Designing a minibinder against an actinomycete polyketide cyclase/dehydrase

The target is a polyketide cyclase/dehydrase from Actinomycetes, possibly one domain of a larger protein.

Target sequence: MSAAVEIAAPAERVYELVSEVTGQHRFTAECSGSQWLGGATGPSVGARFRGSNRHGGRRWSTTARVLHAEPGRRFGYLVSSLGMALAEWEYLIEPTGSGCRVEERTVDRRNALFRAVIGPLATGVRDRAAHNRRNIVETLRKLKELAEQS

The starting design is a 71-residue minibinder: SKLIMKQIDEVVEAVIKNSEGLSLFEIFEKLEDRFDEILEKHGIEELDEEEQEYFEKLMAAVFAKLKKARQ

Co-folded model of the target and the binder:
Amino acid sequence: MSAAVEIAAPAERVYELVSEVTGQHRFTAECSGSQWLGGATGPSVGARFRGSNRHGGRRWSTTARVLHAEPGRRFGYLVSSLGMALAEWEYLIEPTGSGCRVEERTVDRRNALFRAVIGPLATGVRDRAAHNRRNIVETLRKLKELAEQS
Amino acid sequence: SKLIMKQIDEVVEAVIKNSEGLSLFEIFEKLEDRFDEILEKHGIEELDEEEQEYFEKLMAAVFAKLKKARQ
Repeated sequence: MSAAVEIAAPAERVYELVSEVTGQHRFTAECSGSQWLGGATGPSVGARFRGSNRHGGRRWSTTARVLHAEPGRRFGYLVSSLGMALAEWEYLIEPTGSGCRVEERTVDRRNALFRAVIGPLATGVRDRAAHNRRNIVETLRKLKELAEQS
Repeated sequence: SKLIMKQIDEVVEAVIKNSEGLSLFEIFEKLEDRFDEILEKHGIEELDEEEQEYFEKLMAAVFAKLKKARQ
């Protein structure tokens, strides 16, 4: 699933915002903080980071591995928990005459146990698709505000 | 692989044994902490296919029992 927004800022600035994982909490709905793992210091393919997440009264952590790191164009990663793949997330950035168009996408990788039991139990979210759709829209709105410094 | 699966068993057993009075959310949070330790100890990023299948089967049985007890 995905959504897109027009942002009145250079594609490179938006890329810097989304690929700086330690600052993603500024515009994402569930992330409360992130840090690079294994000596990684930046967004290169194969780099790993750990995200801390919160929704309602619940907290959980996930690990992510960078799959795509194309400055000004694409940043994407695979999210895992308990050693199992959960989702792929990516930002696609296309320059326009007045800024850029940014699309956020997710692909569900959860197995049946995680989808039906573990995910809802850990996060309090029963309809993950509807929840993710709302989060994508809100994330893009906040990213637009941050990138335009509004 | 067999060592990691044995450690998964031990972690799940320990968390469930000490789960009196904990919500299912709190049990899951403890499992996440212990799994992070296993992955770090062995220097691995993900469980392999056999380990994931083993864990999935183990947890399906455990959560089914826990959900029934909470009804």

The site on the target combines arginine-rich strands (R48, R50, R58, R59, R65), a turn from S81 to M84, and a nonpolar helical stretch from L113 to L121. The binder meets it with helices 2 and 3 and the loop between them. All structures and binding outcomes here come from computation, and none has been measured. Each step makes one substitution in the incumbent, the best binder so far, and is judged against it.

Step 1. Q: Is D36→F predicted to be beneficial, detrimental or neutral? A: Strongly beneficial, and it is carried forward. In helix 2, D36 only grazes target R50, whereas phenylalanine rests against target L37 and R50. Its ring probably suits the leucine and the arginine's flat face. Binder E32 and E40 also gain salt bridges to target R50 and R48, respectively.

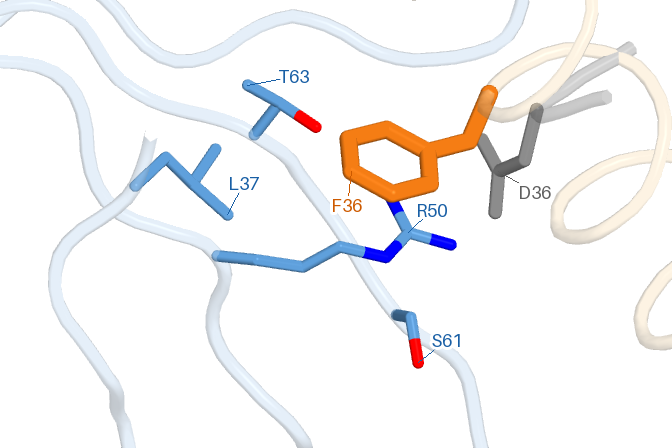
D36→F with target L37, R50, S61 and T63; in close-ups the old side chain is gray, the new one orange and the target's residues blue. Only one of the repeated predictions is pictured each time, with dashes for its possible hydrogen bonds; the text follows the consensus of the predictions, so the two can differ.

Step 2. Q: Tighter or looser predicted binding after F36→A? A: Much looser. The ring covering target L37 and R50 is removed, and no reliable binding pose emerges. A methyl group is presumably too small to replace it.

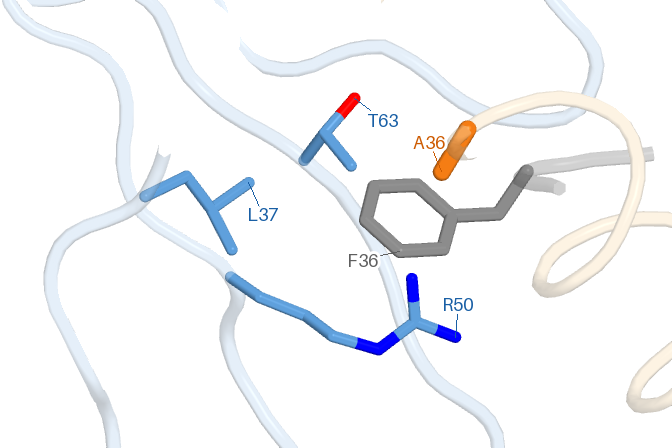
F36→A with target L37, R50 and T63.

Step 3. Q: In which direction does F55→H shift predicted affinity? A: Sharply downward. F55, in helix 3, lies against target L82 and M84, and with histidine the binder cannot be placed with confidence. A smaller, polar ring seems a poor partner for these greasy side chains.

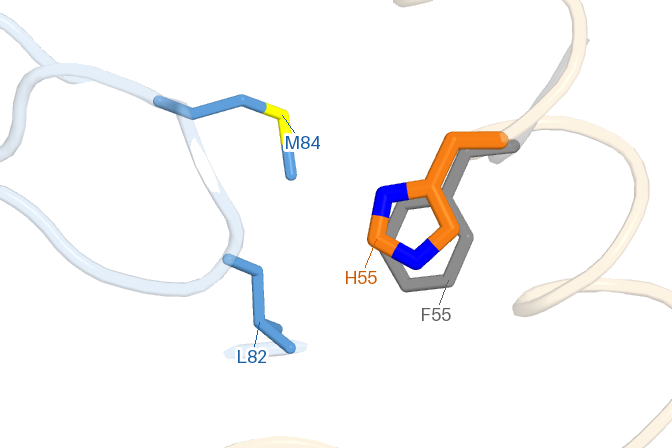
F55→H with target L82 and M84, the variant laid onto the earlier design's pose.

Step 4. Q: Does E56→A leave predicted binding unchanged? A: No, it goes up greatly, and the new incumbent carries D36→F/E56→A. In helix 3, E56 touches target M84 and L113 and hydrogen-bonds to N111; alanine merely brushes target L113, A116 and V117. Binder L24, I27 and Q52 gain contacts with target P120, L121 and L113, respectively. Removing a charge beside this nonpolar helix may let the binder settle closer.

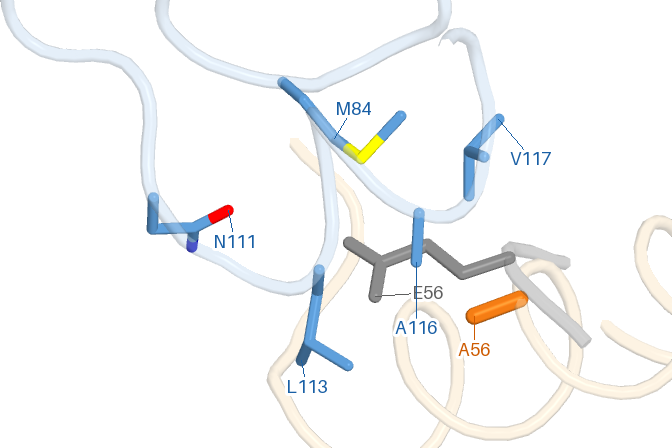
E56→A with target M84, N111, L113, A116 and V117.

Step 5. Q: Which label fits the prediction for F55→R: beneficial, detrimental or neutral? A: Strongly detrimental. Phenylalanine now contacts target L82, M84 and V117, but arginine keeps only M84, and the binder shifts. As with histidine, a polar group appears unwelcome in this hydrophobic patch.

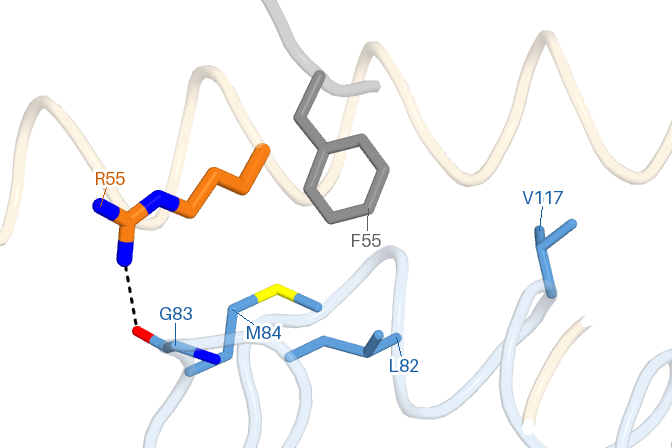
F55→R with target L82, G83, M84 and V117.

Step 6. Q: Is binding expected to be tighter or looser after F63→L? A: Neither, really, so the incumbent stays. F63, in helix 3, sits against target V117, P120 and L121, while leucine only skims V117 and L121. Binder L24 and I27 also lose their contacts with target P120 and L121. The thinner packing does not explain the level result.

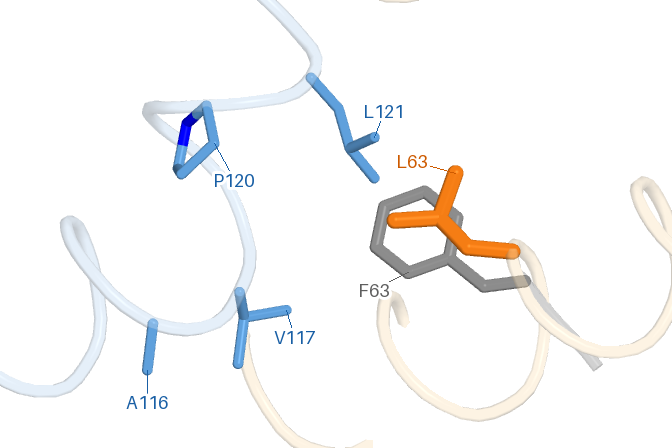
F63→L with target A116, V117, P120 and L121.

Step 7. Q: Which way does F36→H move predicted affinity? A: Downward. Histidine still lies against target R50 and adds a hydrogen bond to T63, but gives up L37. Taken with aspartate and alanine, this suggests that the position is best served by a large nonpolar ring.

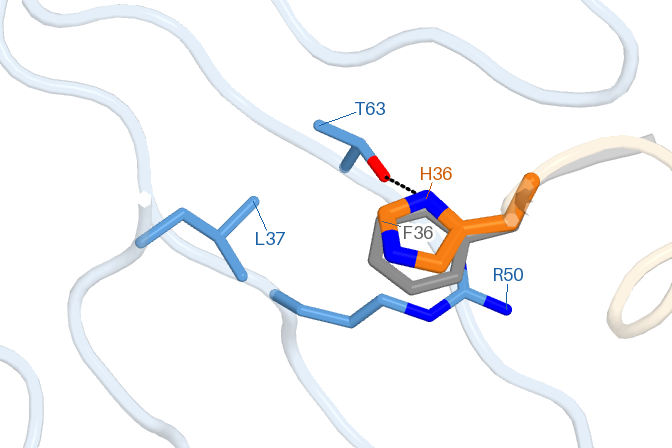
F36→H with target L37, R50 and T63.

Step 8. Q: Is modelled binding unchanged by Q52→L? A: No, it goes down steeply. Q52, in helix 3, nestles against target M84 and L113 and hydrogen-bonds to N111. The leucine variant has no dependable pose. Leucine cannot make that bond, which may matter even amid nonpolar neighbours.

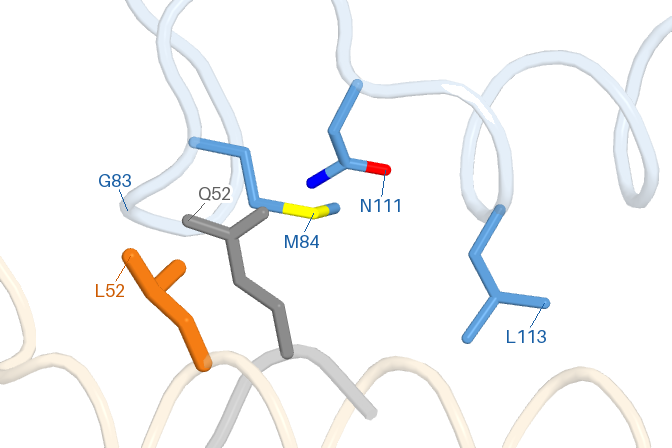
Q52→L with target G83, M84, N111 and L113.

Step 9. Q: Is M59→V expected to be beneficial, detrimental or neutral? A: Strongly detrimental. M59 reaches from helix 3 to target V117, whereas valine makes no lasting target contact and the pose moves. Valine is probably too short, and its branched shape is also less suited to a helix.

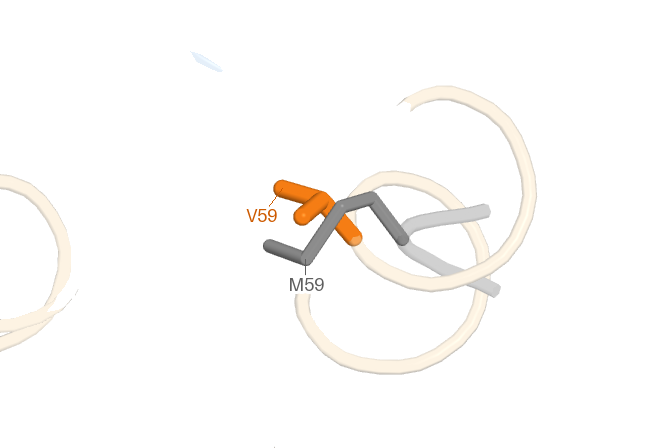
M59→V, with the old binder laid onto the new pose and no target residue near enough to be drawn.

Step 10. Q: Tighter or looser modelled binding after E29→M? A: Looser. At this helix 2 position both side chains lie against target R59, though binder L24, I27 and M59 lose contacts with the target's helical stretch. The negative charge may help beside the arginine, even without a salt bridge.

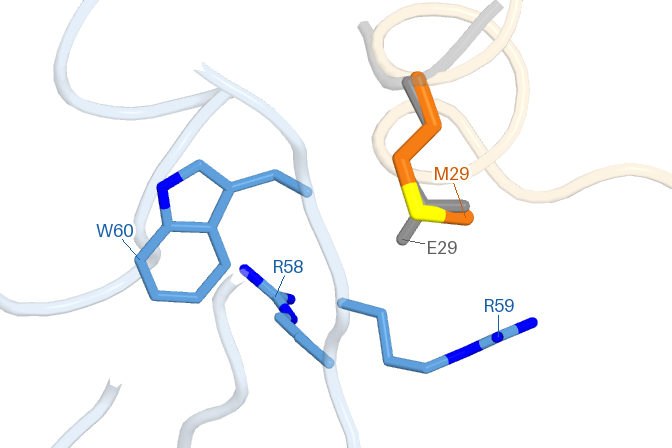
E29→M with target R58, R59 and W60.

Step 11. Q: In which direction is E32→I predicted to shift affinity? A: Far downward. E32, in helix 2, forms a salt bridge with target R50, touches S61, and hydrogen-bonds to S81 and the L82 backbone. With isoleucine, no trustworthy pose is found, plausibly because a hydrocarbon side chain can make none of those polar bonds.

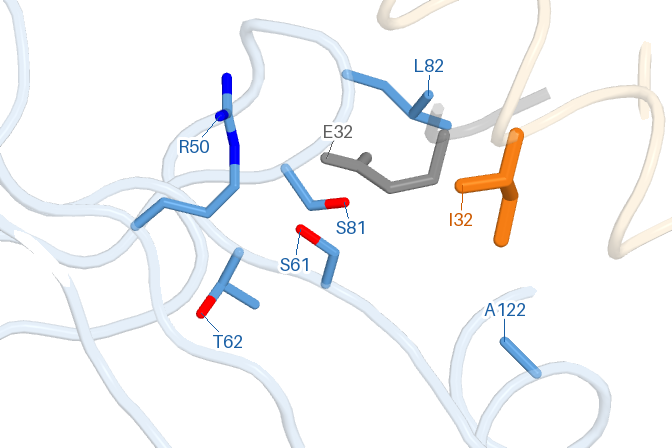
E32→I with target R50, S61, T62, S81, L82 and A122.

Step 12. Q: Does E29→W leave expected binding unchanged? A: No, it goes down. Tryptophan trades target R59 for W60, while binder L24 and I27 come away from the target's helical stretch. Like methionine, it lacks the charge that may favor glutamate here.

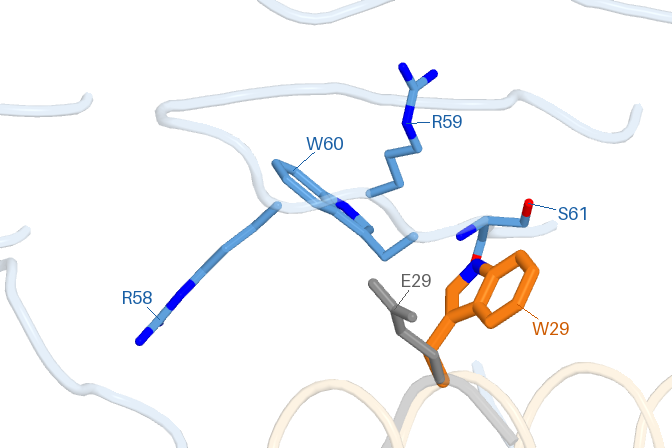
E29→W with target R58, R59, W60 and S61.

Step 13. Q: Beneficial, detrimental or neutral: what is the prediction for E32→L? A: Strongly detrimental. Leucine cannot reproduce the bonds to target R50, S81 and L82, and the pose is again uncertain. Since leucine suits helices well, lost polarity is a likelier cause than isoleucine's particular shape.

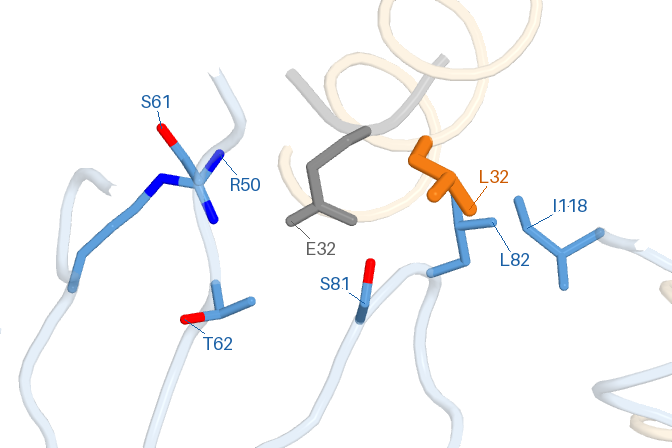
E32→L with target R50, S61, T62, S81, L82 and I118, the variant laid onto the earlier design's pose.

Step 14. Q: Is computed binding tighter or looser after L47→Y? A: Much looser. L47, in the binder's loop, rests on target G83 and shares a backbone hydrogen bond with it. Tyrosine still touches G83, but that bond disappears and the binder shifts. The bulkier ring may push the loop out of alignment.

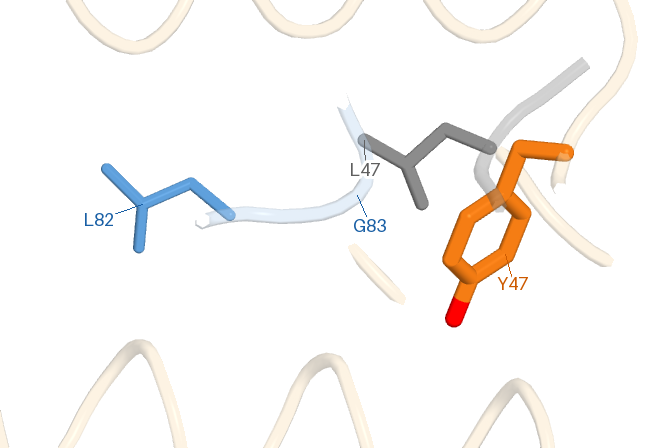
L47→Y with target L82 and G83.

Step 15. Q: Which way does L31→Y send predicted affinity? A: Steeply downward. L31, in helix 2, has only glancing contact with target L82 and L121, yet tyrosine leaves no convincing pose. Such light contacts explain little; the larger side chain might crowd the interface or the binder's own core.

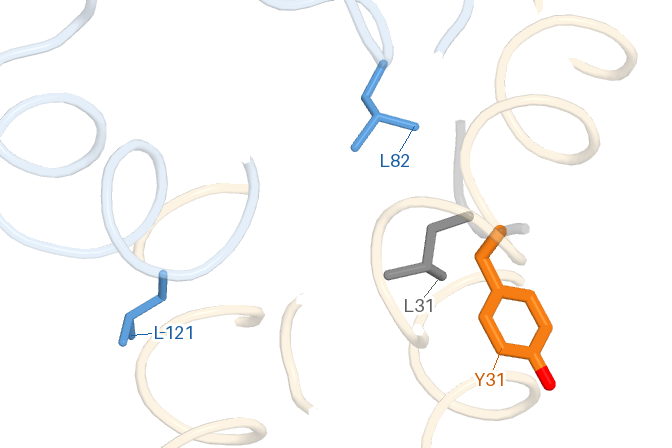
L31→Y with target L82 and L121.

Step 16. Q: Does E32→Q leave computed binding unchanged? A: No, it goes down. Glutamine keeps the hydrogen bond to target S81 and adds one to the S61 backbone, but loses the R50 salt bridge and the bond to the L82 backbone. Its milder penalty than isoleucine or leucine suggests that polarity and charge both contribute.

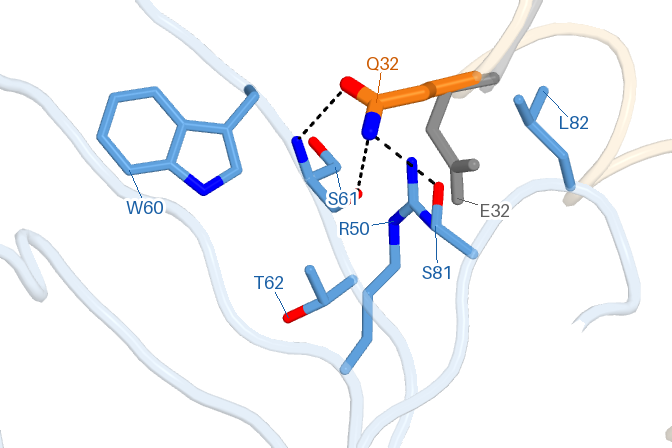
E32→Q with target R50, W60, S61, T62, S81 and L82.

The best design overall is D36→F/E56→A, which has a confidently modelled interface and is predicted to bind far better than the start.

Final sequence: SKLIMKQIDEVVEAVIKNSEGLSLFEIFEKLEDRFFEILEKHGIEELDEEEQEYFAKLMAAVFAKLKKARQ

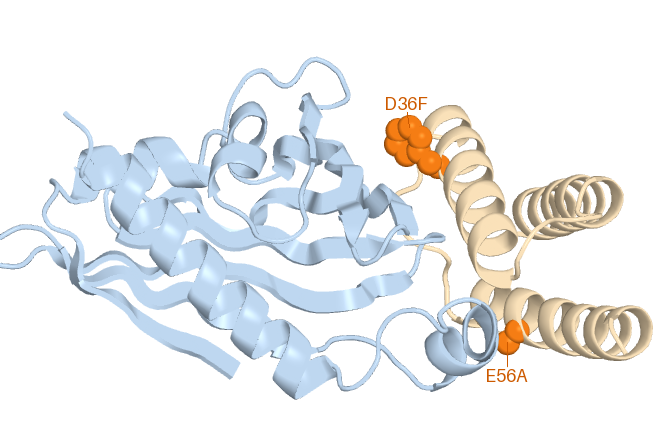
The whole final complex, with the target pale blue, the binder pale orange and the side chains that differ from the start as orange spheres.

Along the target's strands, the predictions favor a large nonpolar ring at binder position 36, covering target L37 and R50, and glutamate at 32, bonding to target R50, S81 and L82. Glutamate is also preferred at 29, beside target R59. Binder D33, E40 and E45 add salt bridges to the target's arginines, though their importance is untested.

Across the target's turn and helical stretch, the predictions favor phenylalanine at binder position 55, methionine's reach at 59, a hydrogen-bonding glutamine at 52, and small, uncharged alanine at 56. Position 63 accepts phenylalanine or leucine. They argue against polar or charged side chains at 55, hydrophobic replacements at 29, 32 and 52, and tyrosine in place of leucine at 31 or 47.